User: Which surface of the target, a YlbF family regulator from Thermoanaerobacterium, does this 64-residue minibinder cover?
Target: MSRCDKDVIIEKAIELGKLLANSDILNDLREAEIAFLNDKEAQFLLEDIKKLKKNGDKKEVGNLRLKLLKLDSYRRLLEAQETSKKLIEEIHGILNYYINGTLPKCDGNSCANCSRRCMSNE
Starting binder: SSEERRREFSRRLRAARRAGDDARARRVLHEYFDELERAGLPASEAYDEVIMLAALSWAMEPRQ

Structure prediction before any mutation:
């Protein structure tokens, strides 16, 4: 492979990273992270959980995690994290398809149709 | 370990991003690719790893 081809591929990898960093999905994740960090109740619960983990009190850790799950800031953060994880997994699947010829793994859904649509819209 | 090496490259890439230094970012990715090839990864798999390192390092870096 020529050095020019490698240089172009690496340049495109940087461009992809920049596009992802500015995407709506990842901006929503960062906003959710900021909101979670600004939620004092969430932060007190998180600190209490850390202390109880060091003491080995698994039942009380579970109780505090349930309280944390009731906070809107934590629910928003978890949803944004899952949406971002799904985006990254989709990109990895597309990349594997084009680089290695491997079709993306789906959990029984019709992801193969989505892959053809992505290829045709290039 | 290979995971520890990956973390080192990710830190260097994020530092280049924070500095706005695209030339440094390219050098970090070239070095990572070369290390993967020396470790025996076929080129296609090394490109996959390099592209995913860039995507994850940029995507997960807090904006400043």
């Amino acid at each position: 492979m020529s050095r020019c081809d490698k240089d172009v591929i690496i340049e495109k990898a940087i461009e992809l990273g920049k596009l992802l960093a500015n995407s709506d999905i990842l901006n929503d994740l960062r906003e959710a992270e900021i909101a979670f960090l600004n939620d004092k109740e969430a932060q007190f619960l998180l600190e209490d959980i850390k202390k109880l983990k060091k003491n080995g009190d698994k039942k009380e850790v579970g109780n505090l995690r349930l309280k944390l799950l009731k906070l809107d800031s934590y629910r928003r953060l978890l949803e944004a994290q899952e949406t971002s994880k799904k985006l990254i997994e989709e990109i990895h699947g597309i990349l594997n398809y084009y680089i290695n010829g491997t079709l993306p793994k789906c959990d029984g859904n019709s992801c193969a149709n989505c892959s053809r649509r992505c290829m045709s819209n290039e | 370990s290979s995971e520890e090496r990956r973390r080192e490259f990710s830190r260097r890439l994020r530092a280049a991003r924070r500095a706005g230094d695209d030339a440094r970012a390219r050098r970090v990715l070239h070095e990572y690719f070369d290390e993967l090839e020396r470790a025996g990864l076929p080129a296609s798999e090394a490109y996959d790893e390099v592209i995913m390192l860039a995507a994850l390092s940029w995507a997960m870096e807090p904006r400043q």

Model: It covers a largely helical face, where the target's Ile9, Ile10, Ala13, Ile14, Ile88 and Leu95 offer nonpolar surface alongside polar residues such as Lys6, Lys18 and His92. The binder engages it mainly through its second and third helices. All structures here, and all verdicts on whether binding rises, falls or holds, are computed rather than measured. Each step is compared with the reference, the best design so far.

User: What does the binder substitution Ala55→Ile do? This third-helix alanine only grazes the target's Leu16, Gly17 and Leu20.

Model: By the model, the binder becomes far more likely to bind, and this is the new reference. Ile55 rests against the target's Ala13 and Leu16, probably filling space that a methyl group leaves empty. Elsewhere, binder Glu37 gains a salt bridge to target Lys6.

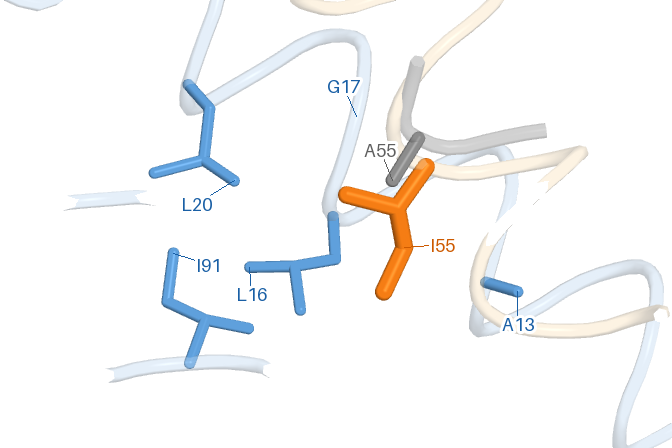
Ala55→Ile near Ala13, Leu16, Gly17 and Leu20, with the old side chain gray, the new one orange and target residues blue. Dashes in these pictures mark polar contacts in a single prediction; a bond that most other predictions lack is treated as absent in the text.

User: And Asp48→Leu, on the same helix, where the aspartate hydrogen-bonds to the target's His92?

Model: The model rates it more likely to bind, so it joins the reference. Leu48 lies against the target's His92, Leu95 and Asn96. Covering this partly nonpolar patch seems worth more than the hydrogen bond.

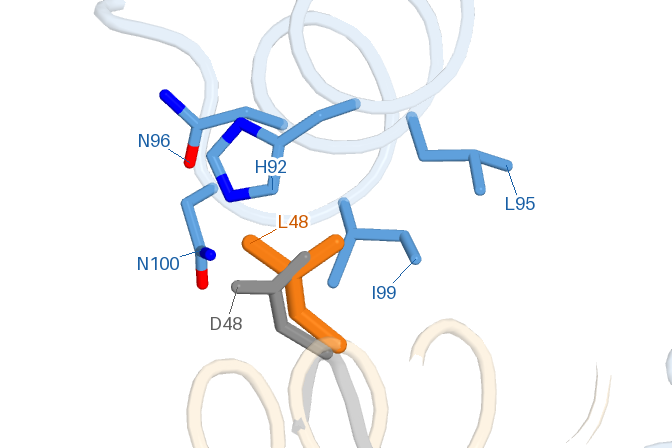
Asp48→Leu beside the target's His92, Leu95 and Asn96.

User: What about Glu37→Val, at the second-helix residue that now pairs with target Lys6?

Model: That design is less likely to bind, by the model, and Glu37 stays. Valine makes no lasting contact with the target. Losing the charge pair may explain the drop, though valine is also a poorer helix former.

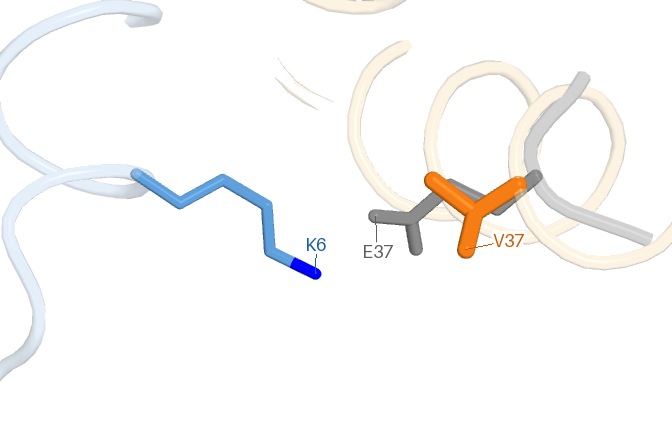
Glu37→Val near the target's Lys6.

User: Late in the third helix, Ala59 touches target Gly17, and its backbone hydrogen-bonds to target Arg30. How does Ala59→Leu fare?

Model: Binding becomes far less likely in the model, so alanine is kept. Leu59 reaches the target's Leu20, Leu26 and Ile88, but the binder's Ile55, Met60 and Pro62 each lose a contact. The extra bulk probably displaces its neighbours.

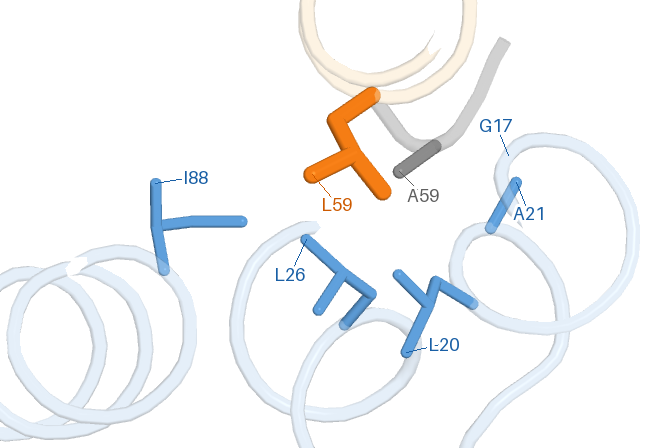
Ala59→Leu among the target's Gly17, Leu20, Leu26 and Ile88.

User: Suppose Leu48→Ser and Met52→Ser come together. Leu48 covers the target's His92, Leu95 and Asn96, and Met52 also touches His92.

Model: The pair is far less likely to bind, by the model, and is dropped. Ser48 hydrogen-bonds to target Asn96 and Ser52 to target His92, yet these bonds apparently cannot replace the lost nonpolar bulk. This step alone cannot divide the blame.

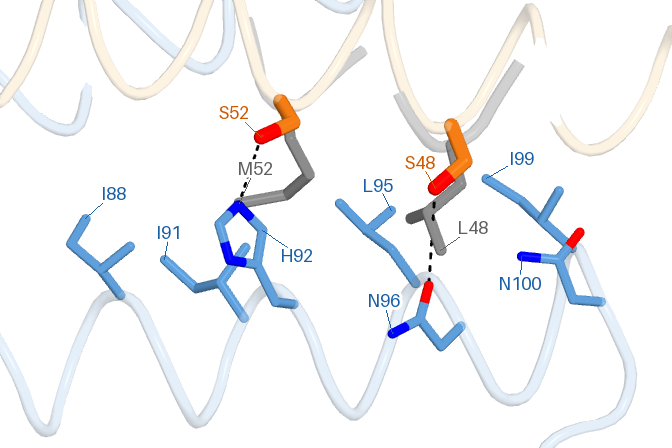
Leu48→Ser and Met52→Ser opposite the target's His92, Leu95 and Asn96.

User: What happens with Ile55→Leu, where isoleucine meets the target's Ala13 and Leu16?

Model: The model finds it far less likely to bind, and isoleucine remains. Leucine touches the same residues, so its own contacts don't explain the fall. Binder Ala59 and Pro62 lose contacts, hinting that leucine's different branching shifts the end of the helix.

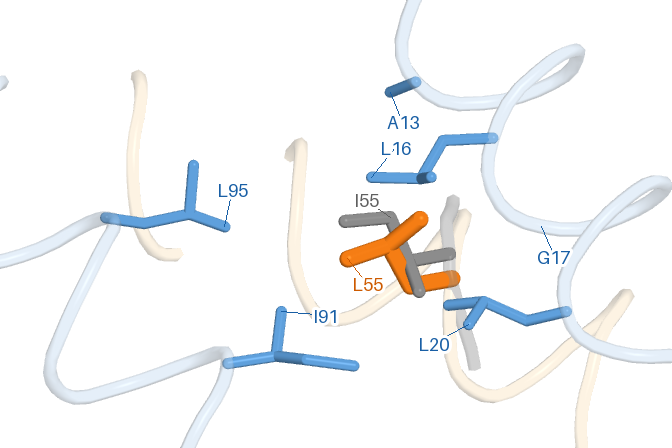
Ile55→Leu beside the target's Ala13 and Leu16.

User: And Met52→Tyr, at the methionine lying against target His92?

Model: By the model, this one is less likely to bind, leaving the reference as it is. Tyrosine keeps the His92 contact and adds target Ile88, so the contacts offer no clear cause. A rigid ring may fit less comfortably than flexible methionine.

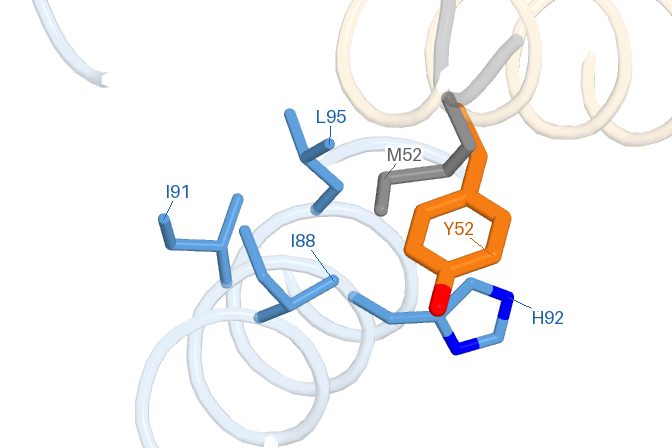
Met52→Tyr near the target's Ile88 and His92.

User: Take Tyr47→Leu with Met60→Phe, at opposite ends of the third helix. Tyr47 touches the target's Met1, Lys6 and Ile9, while Met60 touches target Leu26.

Model: Together they make binding more likely, by the model, and both enter the reference. Leu47 keeps the target's Met1 and Ile9, while Phe60 spans its Leu26, Leu29, Ser84 and Ile88. The ring plausibly suits that mostly hydrophobic patch, but neither substitution can be credited alone. Binder Glu37 loses its salt bridge, so that pairing seems dispensable here, and binder Arg26 gains one with target Asp7.

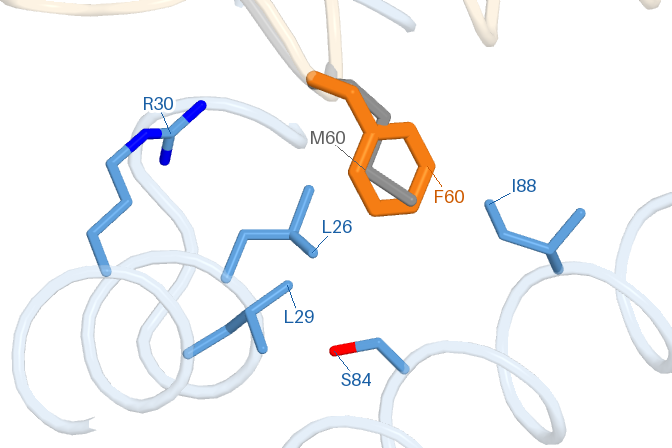
Met60→Phe among the target's Leu26, Leu29, Ser84 and Ile88.

User: What does Ala54→Lys do, midway along that helix, where alanine faces target Ala13?

Model: It leaves the design far less likely to bind, by the model, and is discarded. No reliable bound arrangement emerges, so there are no new contacts to read. Presumably a long, charged side chain has no room where the helices approach so closely.

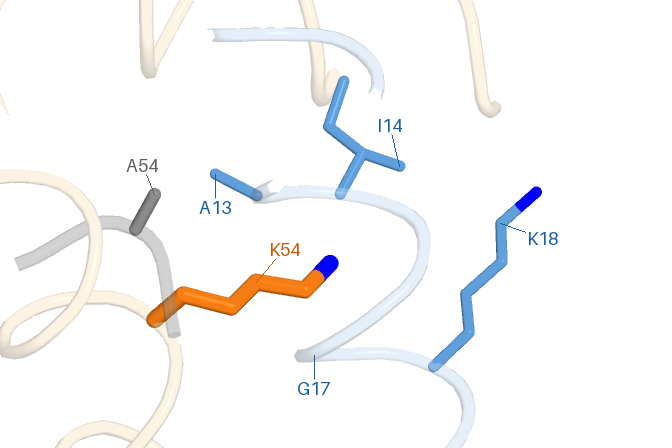
Ala54→Lys near the target's Ala13, Ile14, Gly17 and Lys18.

User: How about Ile55→Ala, restoring the original residue opposite the target's Ala13 and Leu16?

Model: The model makes it less likely to bind, so Ile55 stays. Alanine retains Leu16 but loses Ala13, which supports the idea that isoleucine fills a gap.

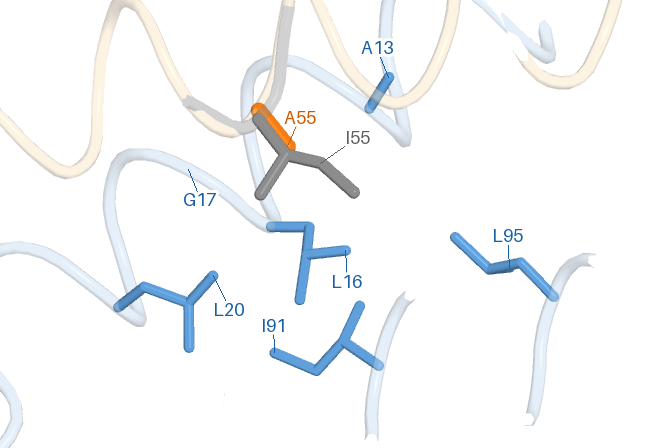
Ile55→Ala beside the target's Ala13 and Leu16.

User: In the loop after the third helix, Glu61 hydrogen-bonds through its backbone to target Arg30. What follows from Glu61→Lys?

Model: The design is about as likely to bind as before, by the model, and the reference stands. Lys61 has no persistent target contact, and binder Ala59 also loses its bond to Arg30. Neither those bonds nor the charge here seems to matter much.

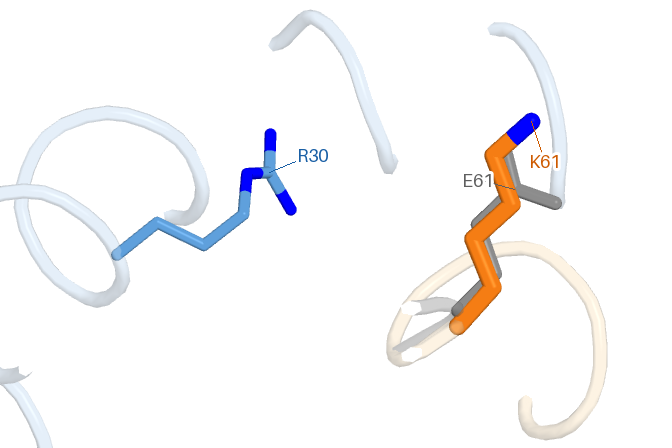
Glu61→Lys near the target's Arg30.

User: And Ile55→Ser, again replacing the side chain against the target's Ala13 and Leu16?

Model: Binding is far less likely, by the model, so serine is not kept. It touches Leu16 but not Ala13, probably leaving a gap while placing a hydroxyl in nonpolar surroundings. With leucine and alanine also falling short, this site appears to need isoleucine's shape as well as its hydrophobicity.

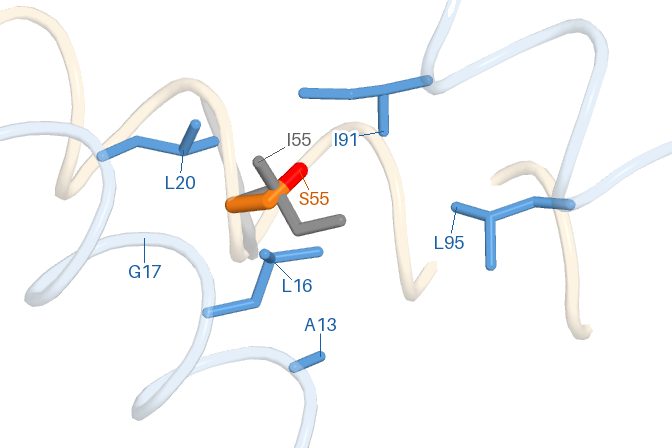
Ile55→Ser beside the target's Ala13 and Leu16.

User: What about Leu47→Lys, where leucine contacts the target's Met1 and Ile9?

Model: The modelled likelihood of binding is essentially unchanged, and Leu47 remains. Lysine reaches the same residues, perhaps using its hydrocarbon stem while its charge stays in water.

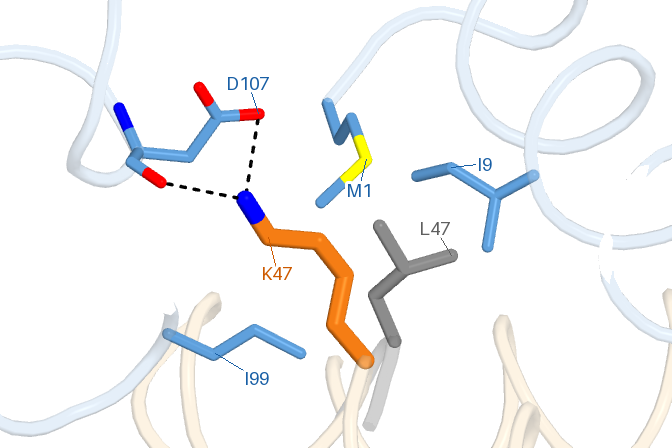
Leu47→Lys near the target's Met1 and Ile9, with the old binder laid onto the new pose.

User: What does Met52→Ser do by itself, given methionine's contact with target His92?

Model: By the model, it makes binding less likely, and methionine stays. Serine only brushes His92, probably being too short to cover it. The earlier double serine design fell further, suggesting that Leu48 matters too, although the reference has since changed.

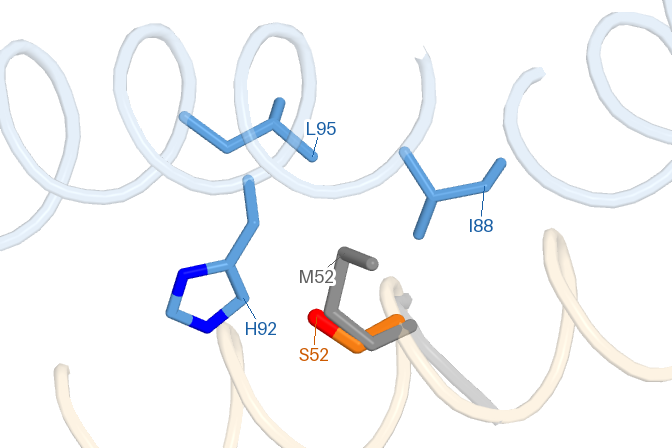
Met52→Ser near the target's His92.

User: One helical turn along, Leu56 leans on target Ile88. How does Leu56→Asp fare?

Model: The model judges it less likely to bind, so leucine is retained. Aspartate scarcely reaches Ile88, and a short, charged group is probably a poor partner for that hydrocarbon side chain.

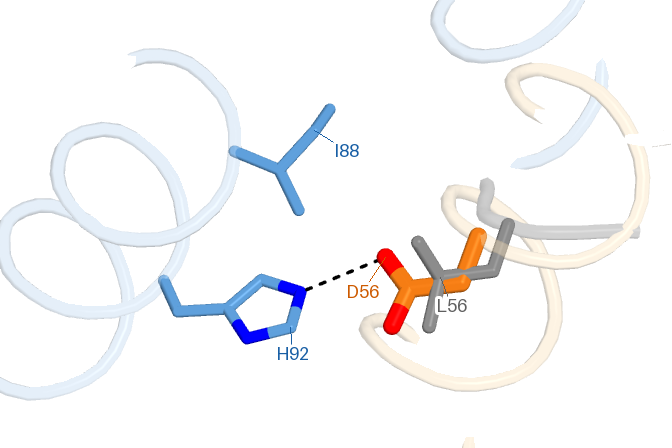
Leu56→Asp near the target's Ile88 and His92.

User: Consider Ile51→Trp with Phe60→Asn. Ile51 meets the target's Ile9 and Ala13, and Phe60 covers its Leu26, Leu29, Ser84 and Ile88.

Model: This combination is far less likely to bind, by the model, and neither substitution is carried forward. Trp51 keeps the old contacts, adds the target's Lys12, Leu16 and Leu95, and hydrogen-bonds to the backbone of its Ile9. Asn60 makes no stable contact. Crowding by tryptophan, loss of the phenyl ring, or both could be responsible.

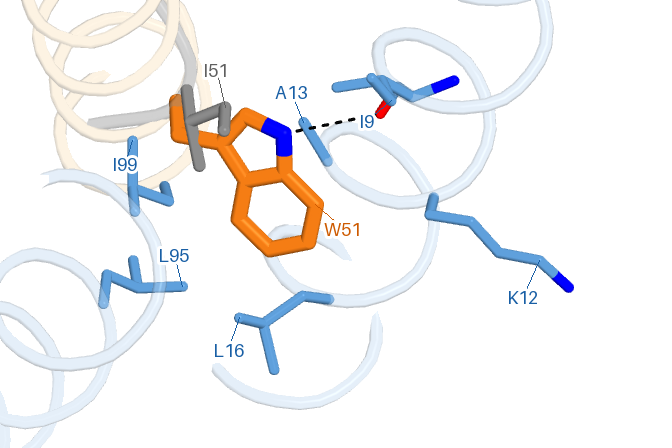
Ile51→Trp among the target's Ile9, Lys12, Ala13, Leu16 and Leu95.

User: And Ser44→Pro, near the start of the third helix? Serine touches target Ile99 and hydrogen-bonds to target Asn100.

Model: Binding is about equally likely in the model, so Ser44 stays. Proline keeps the Ile99 contact without the hydrogen bond, which therefore seems to add little. Proline is also often tolerated in a helix's first turn.

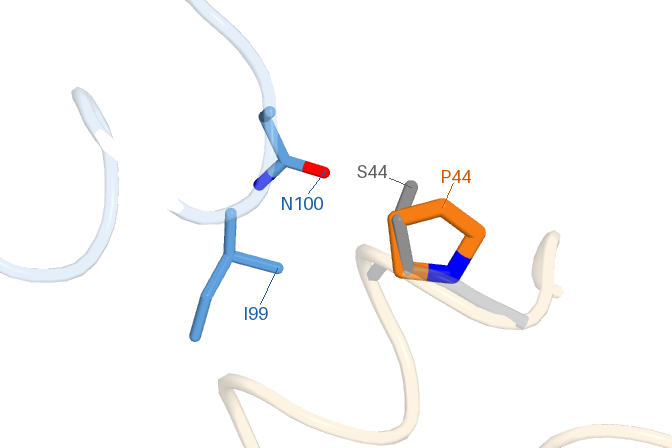
Ser44→Pro beside the target's Ile99 and Asn100.

User: What about Glu61→Leu, at the loop residue whose backbone bonds to target Arg30?

Model: By the model, the chance of binding holds roughly level, and the reference keeps Glu61. Like lysine, leucine finds no regular partner on the target, suggesting that this side chain contributes little.

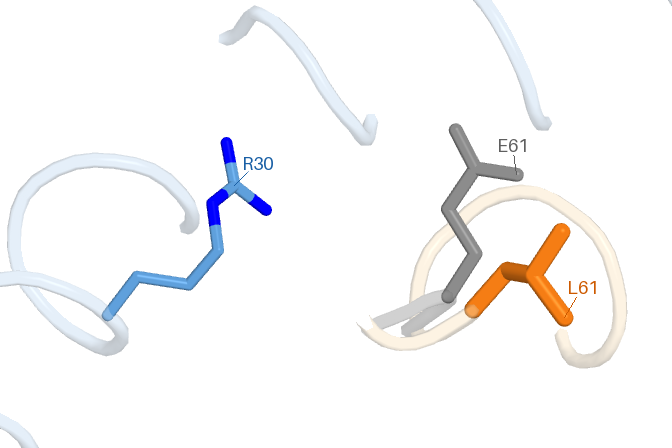
Glu61→Leu near the target's Arg30.

User: Which design is best overall?

Model: It carries Tyr47→Leu, Asp48→Leu, Ala55→Ile and Met60→Phe. By the model, it is far more likely to bind than the starting design, and its interface is predicted with confidence.
Final binder: SSEERRREFSRRLRAARRAGDDARARRVLHEYFDELERAGLPASEALLEVIMLAILSWAFEPRQ

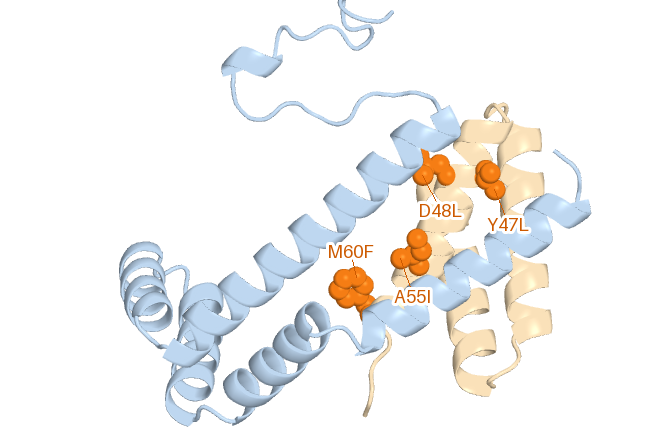
The whole final complex, with the target pale blue, the binder pale orange and side chains that differ from the start as orange spheres.

User: So what does this target want from a binder?

Model: The predictions favor a closely fitted, nonpolar face on the binder's third helix. They prefer isoleucine at 55 against the target's Ala13 and Leu16, leucine at 48 and methionine at 52 around its His92, and leucine at 56 on its Ile88. Alanine suits 54 and 59, where space appears tight. Ile51 and Phe60 also cover hydrophobic patches, though neither was changed alone.

The binder's Trp58 and its second-helix Leu29, His30 and Phe33 extend the modelled interface, with salt bridges from Asp22 and Arg26 to the target's Lys18 and Asp7, but none of these was varied. Binder positions 44, 47 and 61 tolerate the single substitutions tried, while glutamate is preferred to valine at 37.

The predictions argue against short polar or charged residues on the nonpolar face, larger side chains at 54 or 59, tyrosine at 52 and leucine at 55. Extra contacts or hydrogen bonds alone do not ensure better predicted binding; the side chain's shape has to fit.